The surface covered by the binder ran from the acidic end of a target helix, across a loop bearing exposed isoleucine and phenylalanine side chains, to neighboring strands and their loops. It offered a nonpolar center, with carboxylates and backbone groups around it. The target was leukocyte cysteine proteinase inhibitor 1-like from Ptychodera flava, possibly a single domain of it, and the binder was a helical minibinder of 71 residues.

Target sequence: MDTDLQDGVLGGWTKPQPPTPEVQEMLTSLKEAIEDKAGIFFDTFEVKTYSTQVASGTNYRIKVHVGDDMYIHVRLFENQKGKINLRSVKINKTDDDMF

Starting binder sequence: MTEEERRNRREARRLYRAIRRYAERLEAEGRLTPKQRRRVSIIERRYLRGGPFDRLHILHTRRFEEELKSA

Computed backbone of the complex, before any changes:
């Protein structure tokens, strides 16, 4: 439904938040899609921090620990019906990189 | 292209060729798991697409090569 160019109402992004079981479960449900988009498979796949932004649904920015000192940044959109769309995956991140 | 990028491209080619040979042997012996087959497909798609071959790809793909070699 939503395109990359359209949001309903834009709030600010939250400050980075610690992982929760709910966000980890949401991320894990998309692991194969994330691997396909990144073209890389992961063994370790753990939320490090995330932030959200209210729009027509909810945008997520998630820093994911993928082993050693390596991280990826994942952006998701959850619509009002709870359907989750993978927006982007960016690799080659360190723990210090801000999303 | 940087020297690191050239090095990674050469290593990605070596890794793909090796993984393909190991995977083909394991498949013929009925010992390639579905998880391994999926990982081979991911590596093959990236290689045939021509990259990119960043450090994360190289490190994880090397670990997979060792896994298949030791199987």

All structures here were computed, and every gain, loss or lack of change was a computational estimate rather than a measurement.

At the start, the binder's second helix presented Arg38, Arg39, Ile42, Ile43 and Arg46 to the target's helix and the loop around its Phe41. Binder Asp54, in a loop, met target Asn92, while Leu56, His60 and Phe64 of the binder's third helix lay across the nonpolar center. Each mutant was compared with the parent sequence, meaning the best design up to that point.

Changing arginine 55 to lysine, in the binder's third helix, was predicted to be harmless. The arginine had no steady partner, and the lysine only grazed target Met70. The exchange kept the positive charge and seemed to disturb little, and the parent sequence stayed as it was.

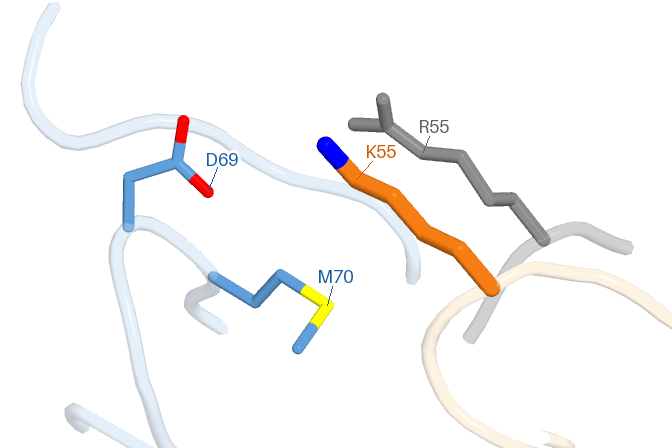
Arginine 55 to lysine near target Asp69 and Met70, with the old side chain in gray, the new one in orange and target residues in blue. Each close-up shows one of several predicted models, with close polar atoms joined by dashes; only those that persist from model to model count as bonds in the text.

Phenylalanine 64 to leucine, farther along that helix, also ranked about level with the parent sequence. Both side chains rested against target Phe41, suggesting that this contact did not need an aromatic ring. Phe64 was retained.

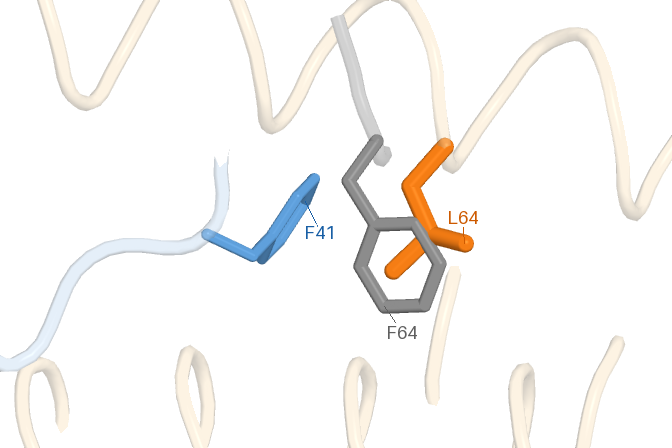
Phenylalanine 64 to leucine beside target Phe41.

The mutant with isoleucine 43 changed to valine, in the second helix, ranked better. Isoleucine had leaned on target Phe41, whereas valine, one carbon smaller, only brushed it. The contacts did not explain the gain. Val43 entered the parent sequence.

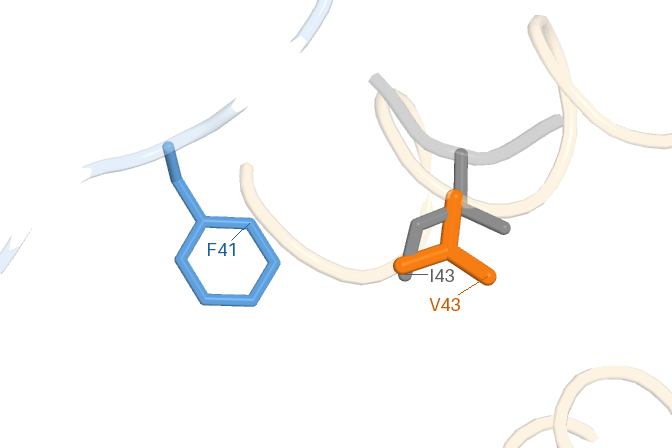
Isoleucine 43 to valine beside target Phe41.

Aspartate 54 to threonine, in the binder's loop, left the ranking essentially unchanged. Threonine stayed against target Asn92 but lacked the hydrogen bond that aspartate made to it in the current parent sequence. Elsewhere, binder Arg38 gained a salt bridge to target Glu32 and binder Arg46 reached target Gly39, while binder His60 slipped off target Phe42. These shifts may have canceled out, and the mutation was not adopted.

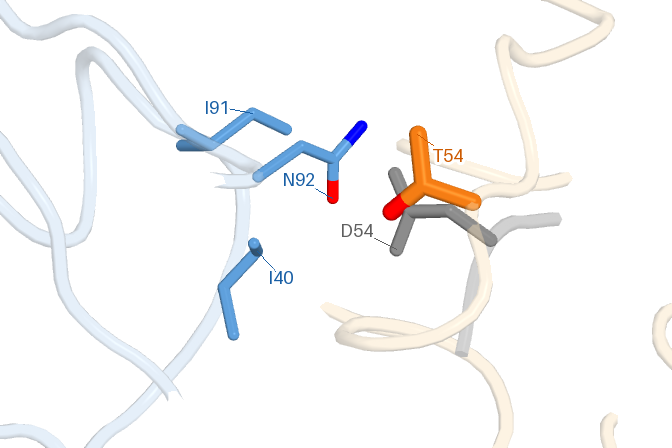
Aspartate 54 to threonine with target Ile40, Ile91 and Asn92.

Arginine 55 to tyrosine was predicted to be very harmful. In the parent sequence carrying Val43, this arginine formed a salt bridge with target Asp69. Tyrosine gave that up and lay against target Met70 instead. Since lysine had been tolerated earlier, positive charge near this acidic loop probably mattered more than added nonpolar contact.

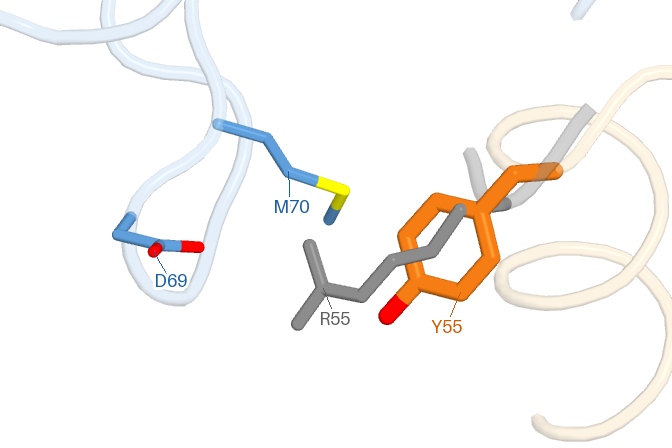
Arginine 55 to tyrosine with target Asp69 and Met70.

A double mutant, aspartate 54 to lysine with arginine 55 to valine, ranked far worse. It could not be placed reliably on the target, so its contacts were unknown. The original side chains had supplied a hydrogen bond to target Asn92 and the salt bridge to target Asp69, but neither mutation could be blamed individually.

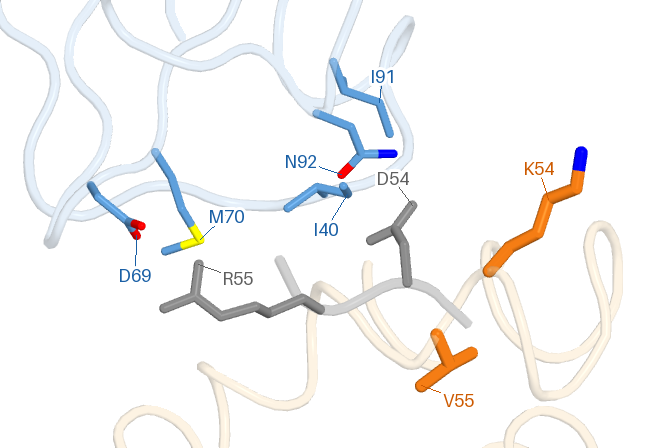
Aspartate 54 to lysine and arginine 55 to valine, overlaid on the parent sequence's pose, with target Asp69, Met70 and Asn92.

Replacing isoleucine 42 with tyrosine, in the second helix, also ranked far worse. Isoleucine had nestled against target Gly39, Ile40 and Phe41, and the mutant yielded no dependable model of the complex. A long, rigid ring may have been too bulky for a site so close to the target's backbone.

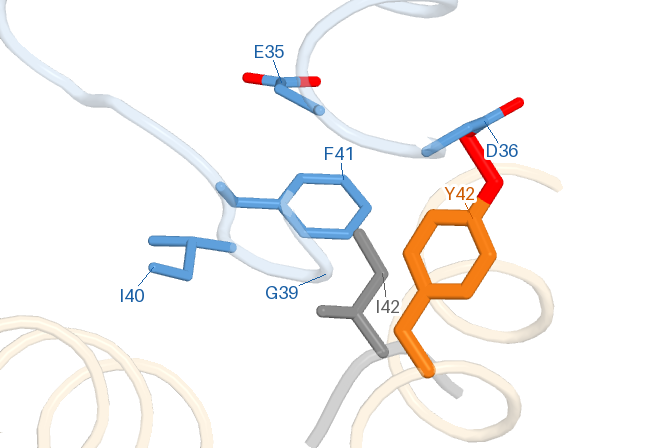
Isoleucine 42 to tyrosine with target Gly39, Ile40 and Phe41.

Aspartate 54 to threonine together with histidine 60 to leucine was predicted to be very helpful. Threonine this time preserved the hydrogen bond to target Asn92. In the third helix, histidine had touched target Phe41 and Phe42 and hydrogen bonded to the backbone of Phe41 and Val66. Leucine gave up those bonds and settled among target Ile40, Phe42 and Met70. Binder His57 also gained contact with target Ile40 and a hydrogen bond to the backbone of target Ala38.

Because Thr54 alone had been neutral, the gain probably came from Leu60, alone or in combination with it. A hydrocarbon side chain plausibly suited this oily patch better than a polar ring that was costly to strip of water. Both mutations were carried forward.

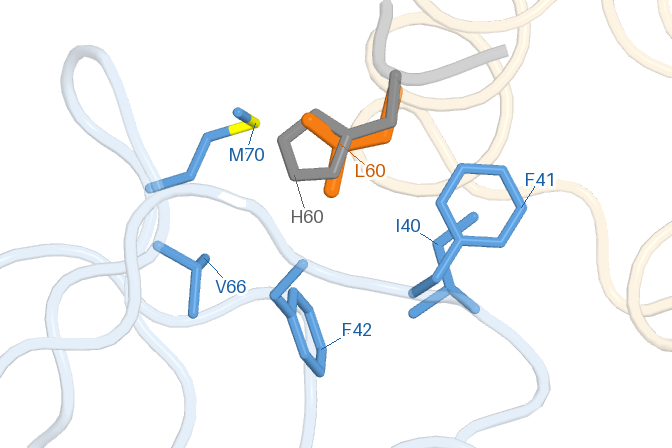
Histidine 60 to leucine among target Ile40, Phe41, Phe42, Val66 and Met70.

Arginine 39 to isoleucine, in the second helix, ranked far worse than the new parent sequence. Although close to the like charge of target Lys31, the arginine had lain along target Phe41, hydrogen bonded to the backbone of target Phe42 and formed a salt bridge with target Asp43. Isoleucine kept only the Phe41 contact, and binder Ile42 and Val43 lost their hold on that ring. The arginine's charged tip appeared to be worth more than any repulsion it incurred.

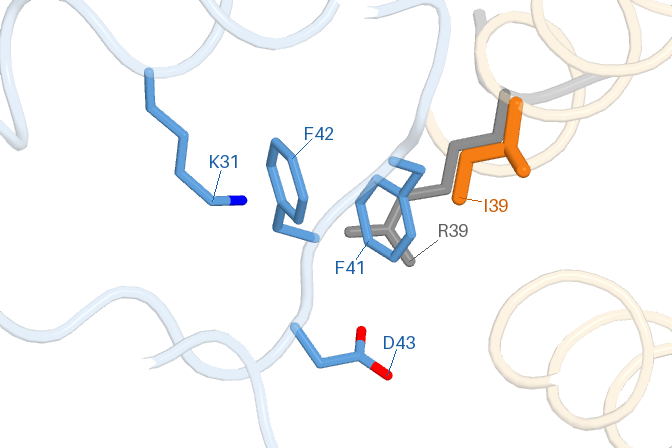
Arginine 39 to isoleucine with target Lys31, Phe41, Phe42 and Asp43.

Arginine 39 to phenylalanine was likewise predicted to be very harmful. The new ring met target Phe41 but could replace neither polar interaction, and binder Ile42 again lost contact with Phe41. An aromatic pairing seemed a poor substitute.

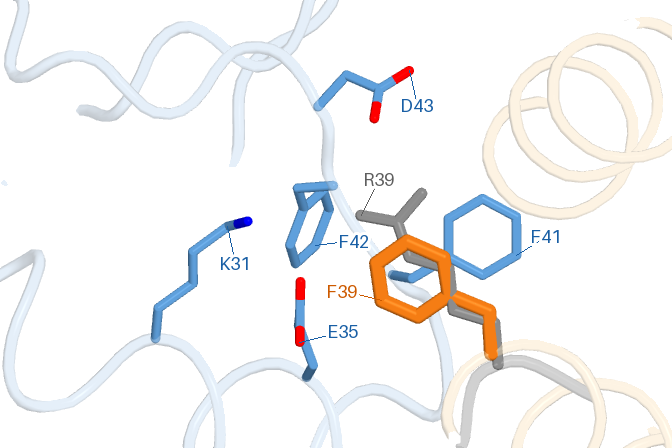
Arginine 39 to phenylalanine with target Phe41, Phe42 and Asp43.

With leucine 59 changed to valine, in the third helix, the design ranked better. Both residues touched target Met70, so the contacts offered no clear reason, although the shorter side chain may have fitted more easily. Val59 joined the parent sequence.

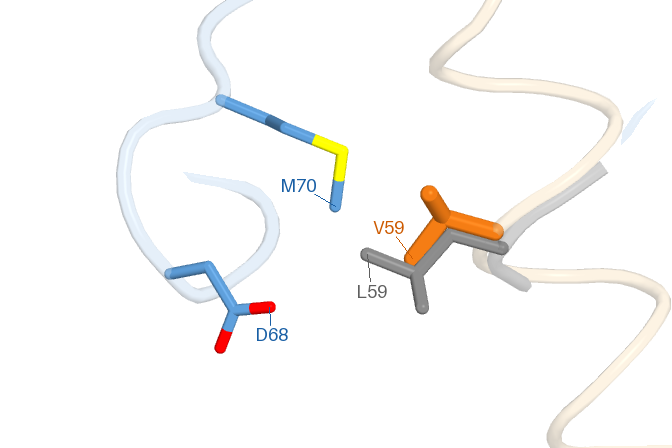
Leucine 59 to valine near target Asp68 and Met70.

Leucine 56 to glutamate, one helical turn earlier, was predicted to be harmful. Leucine had sat among target Ile40, Met70 and Ile91. Glutamate kept the latter two and hydrogen bonded to the backbone of target Asn92, but lost Ile40. Binder Thr54 and His57 also lost their hydrogen bonds to the target. The new bond probably could not repay the cost of putting a charge in nonpolar surroundings.

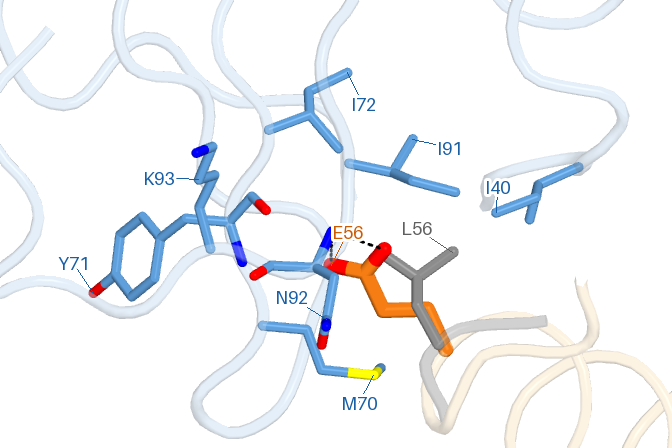
Leucine 56 to glutamate with target Ile40, Met70, Ile91 and Asn92.

The mutant carrying arginine 39 to leucine ranked far worse. Leucine maintained contact with target Phe41 but had no means of bonding to target Asp43 or the Phe42 backbone. Its resemblance to the isoleucine result pointed toward missing polar groups rather than the position of a branch.

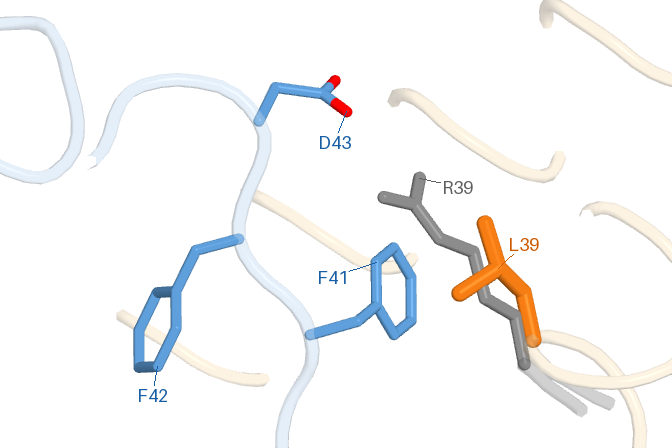
Arginine 39 to leucine with target Phe41, Phe42 and Asp43.

Next door, arginine 38 to leucine was predicted to do great harm. Arginine had formed salt bridges with Glu35 and Asp36 on the target's helix and a hydrogen bond to the backbone of its Glu32. Leucine merely touched Glu32, presumably leaving this acidic cluster without a counter-charge.

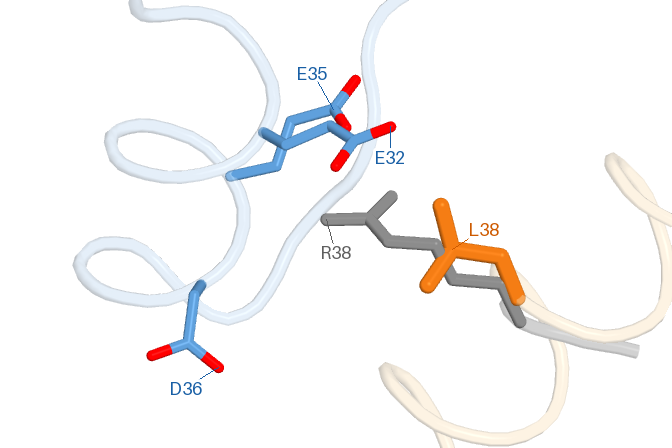
Arginine 38 to leucine facing target Glu32, Glu35 and Asp36.

Arginine 39 to phenylalanine, repeated in the parent sequence containing Val59, again ranked far worse. As before, contact with target Phe41 survived while the bonds to target Phe42 and Asp43 disappeared. The improvement at position 59 had evidently not made the arginine dispensable.

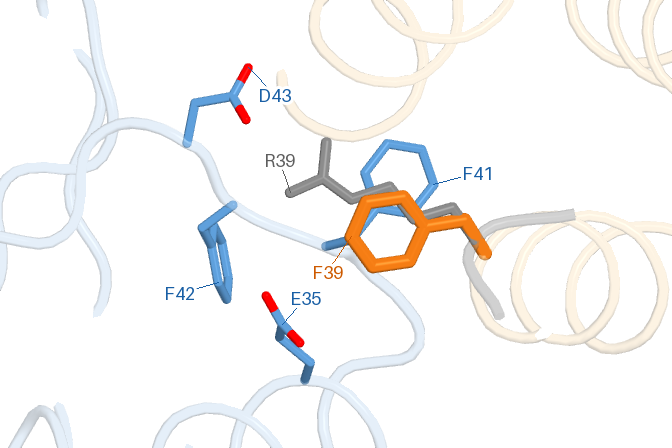
Arginine 39 to phenylalanine with target Glu35, Phe41, Phe42 and Asp43.

Leucine 60 to phenylalanine was predicted to be harmless. The ring kept leucine's contacts with target Ile40, Phe42 and Met70 and also reached target Val66, but binder Arg55 lost its salt bridge to target Asp69. The patch appeared to accept either nonpolar side chain, and Leu60 remained.

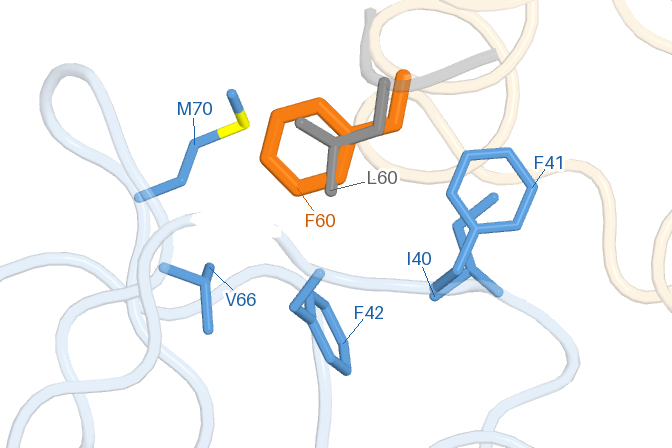
Leucine 60 to phenylalanine among target Ile40, Phe42, Val66 and Met70.

Trimming arginine 39 to alanine ranked worse. Alanine still touched target Phe41, but the salt bridge and backbone hydrogen bond were gone, and binder Val43 and Phe64 came away from that ring. The penalty was milder than for the larger nonpolar replacements, perhaps because those also put greasy bulk beside polar groups.

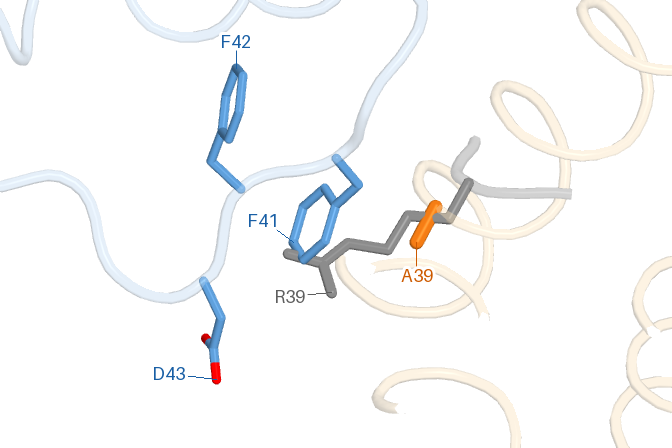
Arginine 39 to alanine with target Phe41, Phe42 and Asp43.

Combining arginine 39 to methionine with leucine 56 to valine was predicted to be very harmful. Methionine retained only the contact with target Phe41. Valine kept leucine's partners, target Ile40, Met70 and Ile91, although binder Thr54 lost its hydrogen bond to target Asn92. Earlier mutants made the loss of Arg39 a likely cause, but the two effects were not separated.

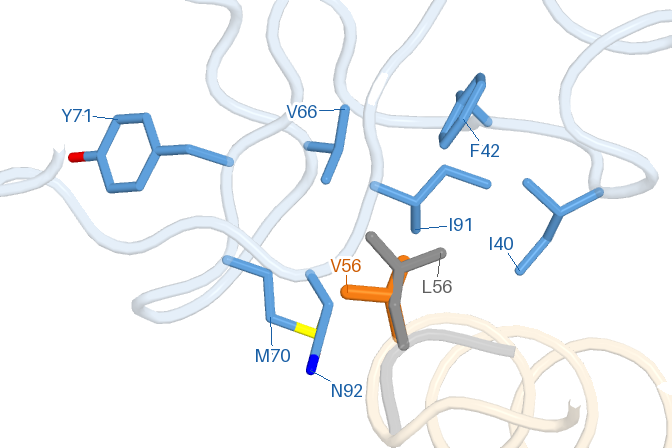
Leucine 56 to valine with target Ile40, Met70, Ile91 and Asn92.

The best design overall therefore carried isoleucine 43 to valine, aspartate 54 to threonine, leucine 59 to valine and histidine 60 to leucine. It ranked far better than the starting binder, and its interface was predicted with confidence.

Final binder sequence: MTEEERRNRREARRLYRAIRRYAERLEAEGRLTPKQRRRVSIVERRYLRGGPFTRLHIVLTRRFEEELKSA

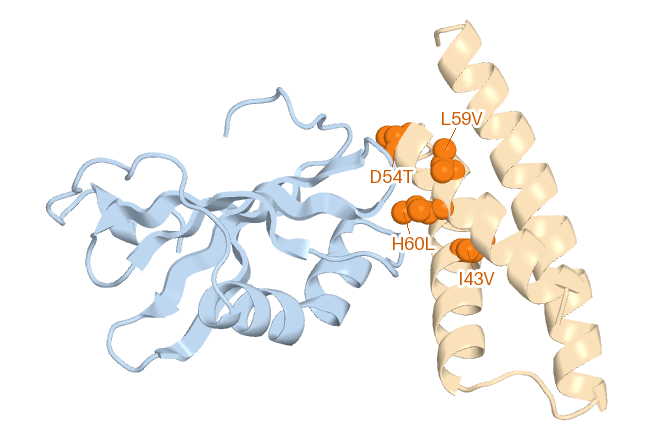
The whole final complex, with the target in pale blue, the binder in pale orange and the side chains that differ from the start as orange spheres.

For this target, the predictions favored a nonpolar center held between charged anchors. The center called for leucine at binder position 56 and leucine or phenylalanine at 60, covering target Ile40, Phe42, Met70 and Ile91. Around target Phe41, it favored isoleucine over tyrosine at binder position 42 and accepted phenylalanine or leucine at 64. Valine was preferred to the slightly larger originals at 43 and 59.

At the rim, the predictions favored binder Arg38 facing target Glu35 and Asp36, binder Arg39 reaching target Asp43 and the Phe42 backbone, and a positive residue at 55 near target Asp69. Aspartate or threonine served at 54 beside target Asn92. The changes they weighed against were replacing those anchoring arginines with uncharged side chains, crowding position 42, and putting charged or polar groups at 56 or 60, even when these offered hydrogen bonds.